# Designing a nanobody against ribosomal protein eS6

The target is small ribosomal subunit protein eS6 from Halalkalicoccus: MADFKVVVSDPETGATYQRDVDGQDANRFLGRDLGEEVDGSAVGLSDYSLELTGGSDKAGRPLRSDVSGPNLKQVLLTGGTGYKPKRDGERKRVTVRGREISEEVVQINAKISAYGDESVEDLFSEGDEDDDDE

The starting nanobody, numbered sequentially along its chain, is: QVQLQESGGGLVQPGGSLRLSCAASGLTISSYNMSWYRQAPGKERELVATTFALIDDTQYADSVKGRFTISRDNAKNTVSLQMNSLKPEDTAVYYCNLRNTDSIDIEHYWGQGTQVTVSS

Every structure and every effect on binding here comes from computation, and none has been measured.

1. Is the effect of changing the binder's Thr50 to Gln, Phe52 to Trp and Ile106 to Val positive, negative or null? Strongly negative, by prediction, so the starting design remains the current lead. In CDR2, Thr50 hydrogen-bonds to the backbone of the target's Lys58, and Phe52 rests against target residues 56 to 58 and Val106. Two larger side chains may crowd this patch, but the variant has no reliable placement in which to check.

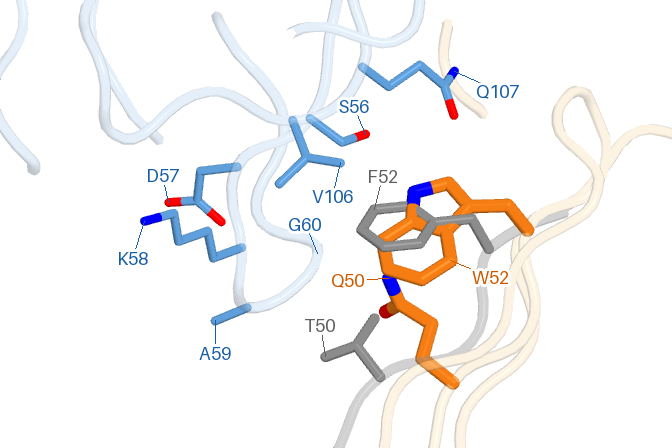
Phe52 to Trp and Thr50 to Gln near the target's Ser56 to Gly60 and Val106, with old side chains gray, new ones orange and target residues blue. The close-ups each come from a single predicted structure, whose polar contacts are dashed; only those that persist from model to model count as bonds in the text.

2. Is it worth changing Phe52 to Gln, Ile55 to Gln, Arg99 to Ser and Ser103 to Tyr? Probably not: binding is predicted to fall sharply, and the current lead stands. Ile55 normally lies against the target's Lys5, Gln18 and Gln107. Making both it and Phe52 polar plausibly strips CDR2 of its hydrophobic grip, although with four changes and no dependable complex, the cause stays open.

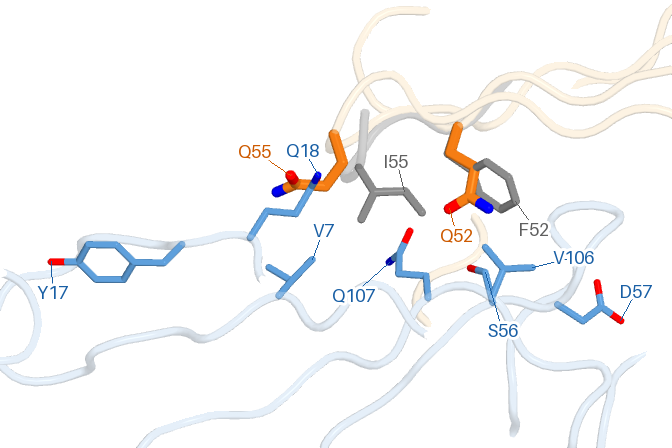
Phe52 to Gln and Ile55 to Gln, laid onto the earlier design's pose, near the target's Gln18, Ser56, Val106 and Gln107.

3. Does binding get better or worse with Asn100 to Ser, Ser103 to Ala and Ile106 to Pro, all in CDR3? Better, the prediction says, and this variant becomes the current lead. Ser103 only grazed the target, whereas Ala103 settles against its Pro62 and Arg64 and makes a backbone hydrogen bond to Arg64. Pro106 keeps the contact with the target's Val94 and adds Leu77, while Ser100 contributes little directly. Proline's rigid, nonpolar ring may suit that hydrophobic spot, but the credit belongs to the group.

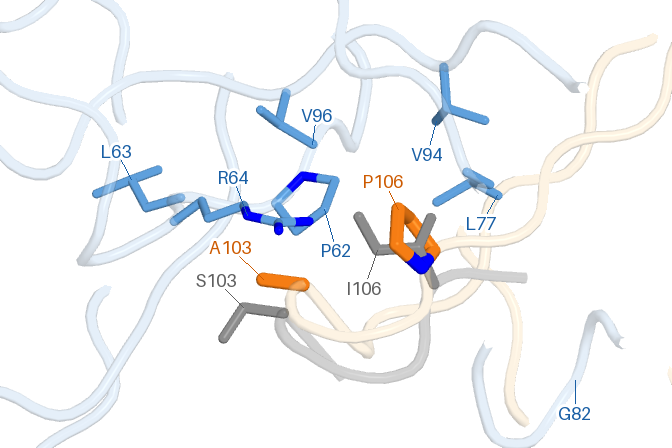
Ile106 to Pro and Ser103 to Ala, with the target's Pro62, Arg64, Leu77 and Val94.

4. Does binding rise after changing His108 to Glu? Yes, it is predicted to rise, and Glu108 joins the current lead. Like histidine, this CDR3 glutamate touches the target's Val94 and forms a backbone hydrogen bond to its Lys92, though a bond to its Arg93 backbone is lost. Elsewhere, the binder's Arg99 gains a hydrogen bond to the target's Ala59 backbone. A negative charge may be welcome beside Lys92 and Arg93, although no salt bridge appears.

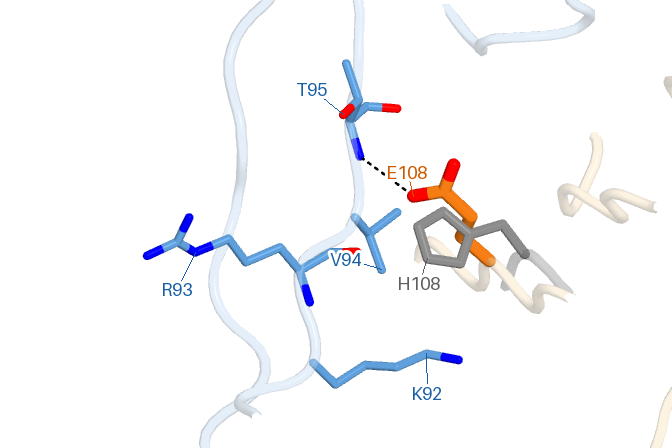
His108 to Glu beside the target's Lys92, Arg93 and Val94.

5. Is the effect of Thr101 to Ile positive, negative or null? Null, as modelled, so the current lead keeps threonine. Either side chain at this CDR3 position merely brushes the target's Pro62, which presumably leaves the extra hydrophobic surface with little to bury.

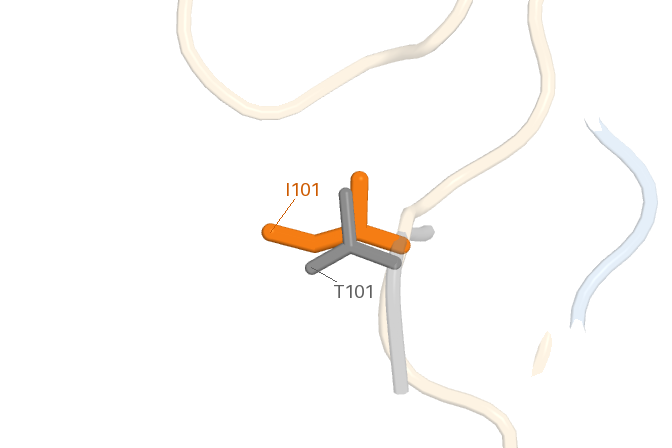
Thr101 to Ile, with no target residue close enough to draw.

6. Would Thr28 to Ser be worth making? Not for binding: no difference is expected, and it is left out. This CDR1 position has no lasting contact with the target before or after, so removing a methyl group costs the interface nothing obvious.

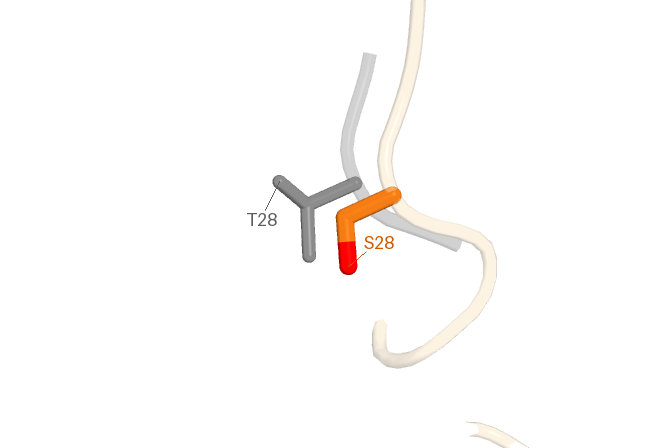
Thr28 to Ser, with no target residue within drawing range.

7. Do Asp57 to Tyr, Ile104 to Asp and Asp105 to Tyr make binding worse or better? Most likely neither, by prediction, and the current lead is unchanged. Tyr57 leans on the target's Lys5 and Val106, which aspartate hardly reached, and Tyr105 finds the target's Tyr83. Position 104 still only skims the target's Arg64. Meanwhile the binder's Asp56 loses a backbone hydrogen bond and its Gln59 loses a contact, so gains and losses may cancel.

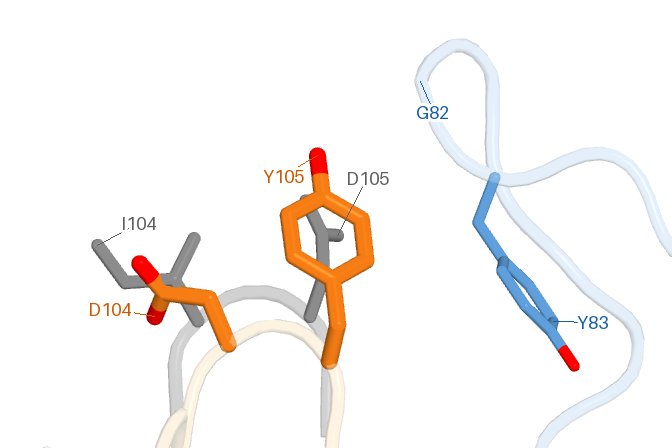
Asp105 to Tyr and Ile104 to Asp, with the target's Gly82 and Tyr83.

8. Does binding rise with Phe52 to Val, Asp56 to Pro and Glu107 to Arg? No, the computed binding falls steeply, and the variant is dropped. Val52 touches the target's Gln107 but gives up everything the phenyl ring covered. Pro56 loses the backbone hydrogen bonds to the target's Lys5 and Gln18; proline has no amide hydrogen and may also reshape the loop. Arg107 reaches the target's Leu77, apparently too little to make up for the damage in CDR2.

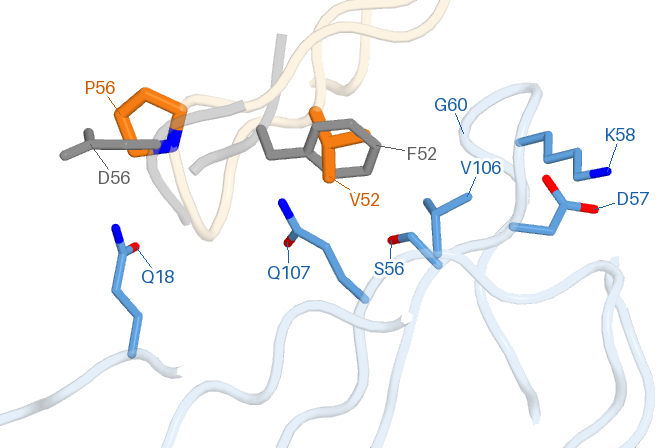
Phe52 to Val and Asp56 to Pro near the target's Gln18, Ser56 to Lys58, Val106 and Gln107.

9. What is the effect of Ile55 to Gln, Ser100 to His and Glu108 to His: positive, negative or null? The predicted effect is heavily negative, and the current lead holds. No trustworthy complex emerges. Histidine at 108 undoes an earlier gain, yet earlier designs docked with it. Suspicion therefore falls on the bulkier residue at 100 or on Gln55, which also featured in the second variant.

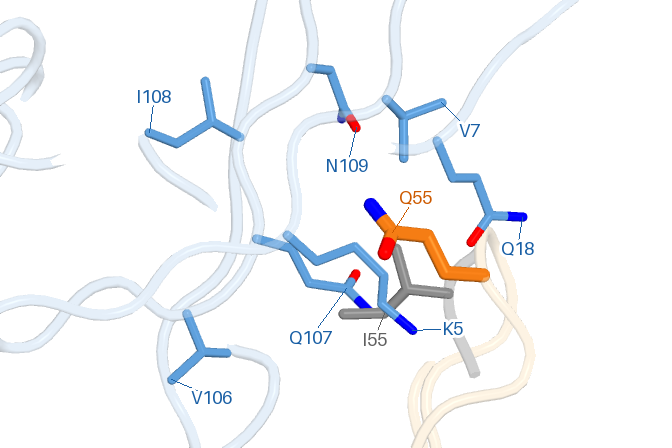
Ile55 to Gln among the target's Lys5, Val7, Gln18 and Gln107.

10. Is Asn33 to Gly worth trying? Probably not, since a large loss of binding is predicted, and asparagine stays. This CDR1 side chain hydrogen-bonds to the target's Ser56 and to the backbone of its Gly60. Glycine does neither, and the binder's Phe52, Asp56 and Pro106 each lose a contact too. Because the change is made alone, it is good evidence that Asn33 anchors the modelled interface.

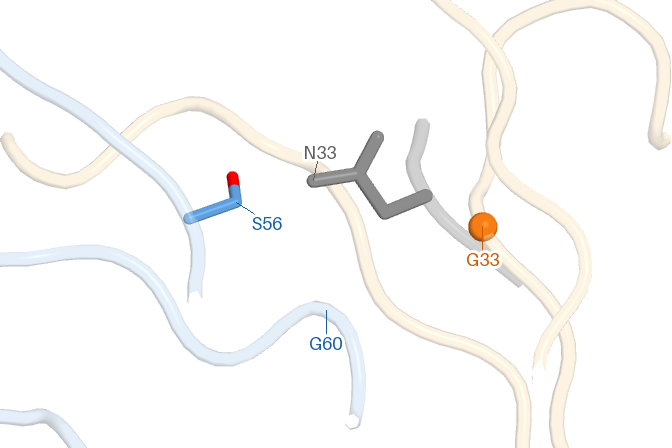
Asn33 to Gly opposite the target's Ser56 and Gly60.

11. Is binding better or worse with Arg99 to Leu, Thr101 to Ile and Pro106 to Gly? It is expected to be much the same, so none is adopted. Leu99 gives up the hydrogen bond to the target's Ala59 but lies against its Gly60 and Arg61, and no longer holds a positive charge near that arginine. Gly106 largely lets go of the target's Val94 and Val96, and Ile101 remains peripheral. Relief from repulsion could be offsetting the lost contacts.

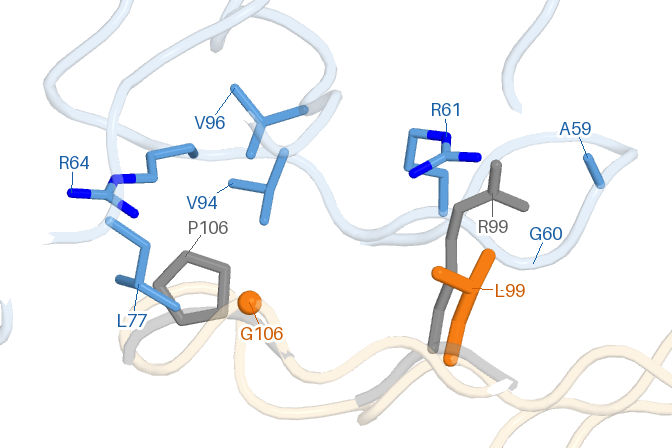
Arg99 to Leu and Pro106 to Gly, with the target's Ala59 to Arg61, Val94 and Val96.

12. Does binding rise after Asp57 to Tyr, Thr58 to Ala, Thr101 to Ile and Asp105 to Tyr? Yes, a rise is predicted, and all four enter the current lead. Tyr57 again lays its ring against the target's Lys5 and Val106. Ala58 and Tyr105 make no consistent contact, Ile101 hardly any, and the binder's Thr50 and Phe52 shed some of theirs. Both tyrosines were in the seventh variant and Ile101 was neutral alone, so the contacts do not explain why this combination gains.

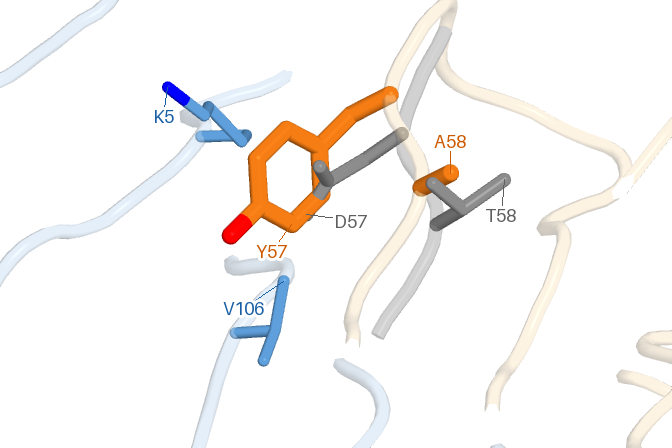
Asp57 to Tyr and Thr58 to Ala beside the target's Lys5 and Val106.

13. Are Asn33 to Asp, Ile55 to Asn and Tyr109 to Val together positive, negative or null? Markedly negative in the prediction, and the current lead is retained. The variant finds no convincing position on the target. Aspartate lacks the amide with which Asn33 can donate a hydrogen bond to the target's Gly60 backbone, and position 55 is once more polar. Either could matter, whereas Tyr109 was only at the fringe of the interface.

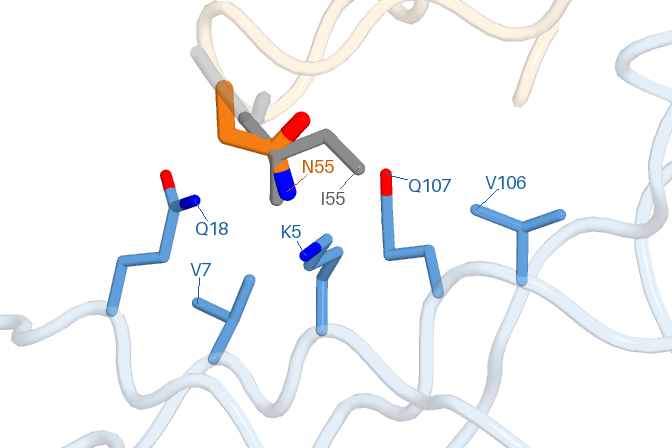
Ile55 to Asn, laid onto the earlier design's pose, near the target's Lys5, Gln18 and Gln107.

14. Would it pay to change Asp56 to Ser, Gln59 to Asn, Arg99 to Gly and Ala103 to Ser? Probably not; weaker binding is predicted, and the variant is set aside. Asn59 adds a hydrogen bond to the target's Lys58 backbone, but Ser56 loses the one to its Gln18, and Gly99 leaves target residues 59 to 61 altogether. The binder's positions 103 and 104 both lose their backbone bonds to the target's Arg64, suggesting a looser CDR3.

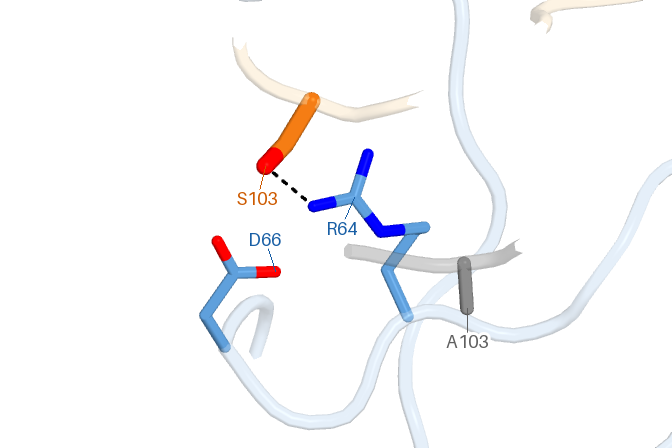
Ala103 to Ser, with the old binder laid onto the new pose, near the target's Arg64 and Asp66.

15. Does binding get worse or better with Ser35 to Arg, Arg99 to Gly and Tyr109 to His? Worse, according to the prediction, so the current lead stays. Arg35 preserves serine's hydrogen bond to the target's Ala59 backbone and presses against that residue, while His109 loses a faint contact. Gly99 again makes no lasting contact. Since leucine kept touching the target in a neutral variant, position 99 may need bulk more than charge.

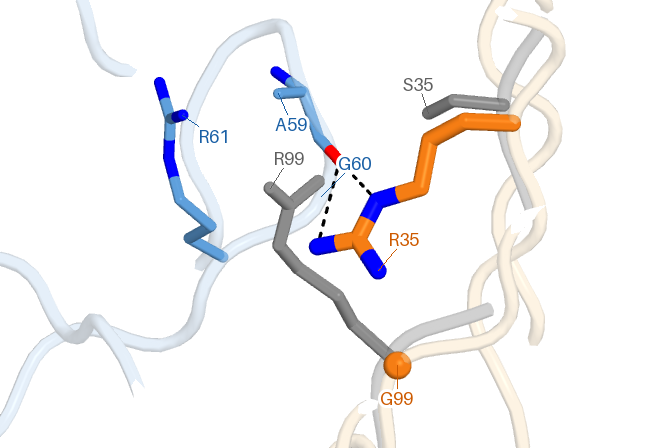
Ser35 to Arg and Arg99 to Gly facing the target's Ala59, Gly60 and Arg61.

16. Does binding rise with Phe52 to Tyr? No, it is predicted to stay flat, and phenylalanine is kept. The ring still meets the target's Ser56 and Val106, and tyrosine adds hydrogen bonds to the backbone of its Asp57 and Lys58. Those bonds may only repay the cost of taking a hydroxyl out of water.

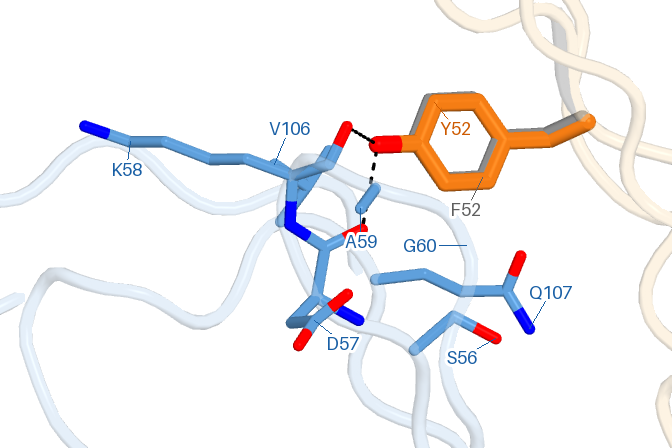
Phe52 to Tyr against the target's Ser56, Asp57, Lys58 and Val106.

17. Is the effect of Phe52 to Asn, Asp56 to Gly and Tyr57 to Phe positive, negative or null? Sharply negative, as computed, and none is carried forward. Phe57 keeps tyrosine's contacts, making it the least likely cause. Asn52 trades the ring's hold on the target's Ser56 and Val106 for a hydrogen bond to its Gln107, and Gly56 loses the bond to its Gln18. As in the eighth variant, positions 52 and 56 change together, so their shares cannot be separated.

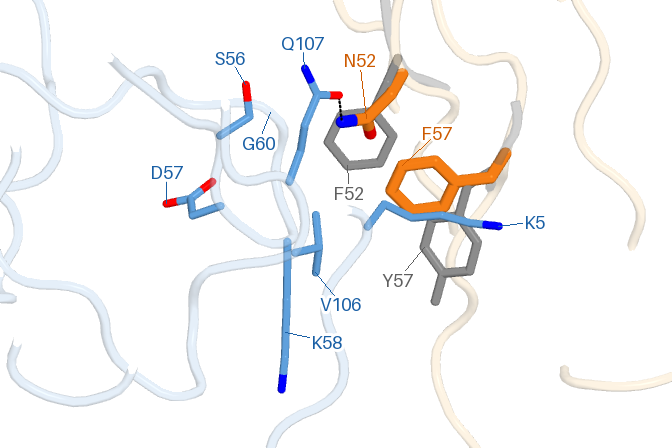
Phe52 to Asn and Tyr57 to Phe near the target's Lys5, Ser56, Val106 and Gln107.

18. Is Asp56 to Gln worth making? Not for binding, where no shift is expected, so aspartate remains. Glutamine preserves the hydrogen bond to the target's Gln18, although the binder's Ile104 loses its bond to the target's Arg64. Position 56 bonds through its backbone, which may explain why its charge is dispensable.

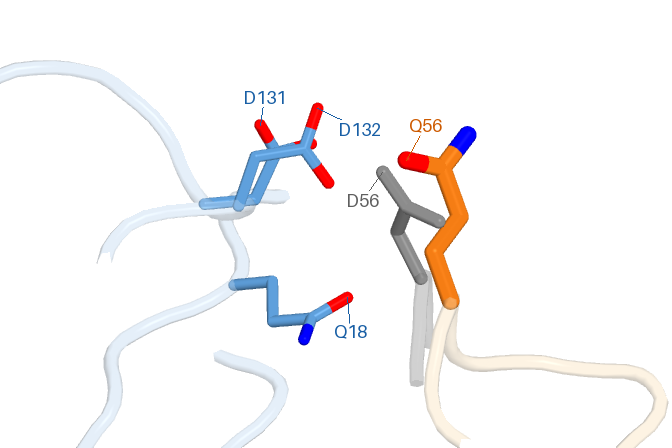
Asp56 to Gln, with the target's Gln18, Asp131 and Asp132.

The best design overall is the twelfth variant, predicted to bind far better than the start and with a confidently modelled interface. It carries Tyr57, Ala58, Ser100, Ile101, Ala103, Tyr105, Pro106 and Glu108.

Its sequence is: QVQLQESGGGLVQPGGSLRLSCAASGLTISSYNMSWYRQAPGKERELVATTFALIDYAQYADSVKGRFTISRDNAKNTVSLQMNSLKPEDTAVYYCNLRSIDAIYPEEYWGQGTQVTVSS

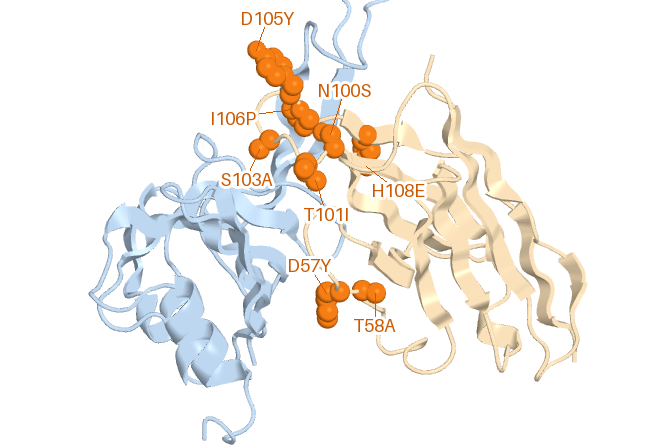
The final complex, with the target pale blue, the binder pale orange and side chains that differ from the start as orange spheres.

What, then, does this target want from a binder? The predictions favor Asn33 hydrogen-bonding to the target's Ser56 and Gly60, with the binder's Ser35 and Thr50 holding the backbone of the target's Ala59 and Lys58. In CDR2 they favor phenylalanine or tyrosine at 52, hydrophobic isoleucine at 55, and aspartate or glutamine at 56 to keep the backbone bond to the target's Gln18. Tyr57 adds contact with the target's Lys5 and Val106, though it is never tested alone.

In CDR3 they favor a sizeable side chain at 99, and the combination that places Ala103 against the target's Pro62 and Arg64 and Pro106 over its Leu77, Val94 and Val96. Glutamate is preferred to histidine at 108, although it is not among the final design's main contacts.

The clearest thing to avoid is glycine at 33. On the weaker evidence of grouped changes, the predictions also disfavor polar residues at 55, replacing the six-membered ring at 52, proline or glycine at 56, and glycine at 99.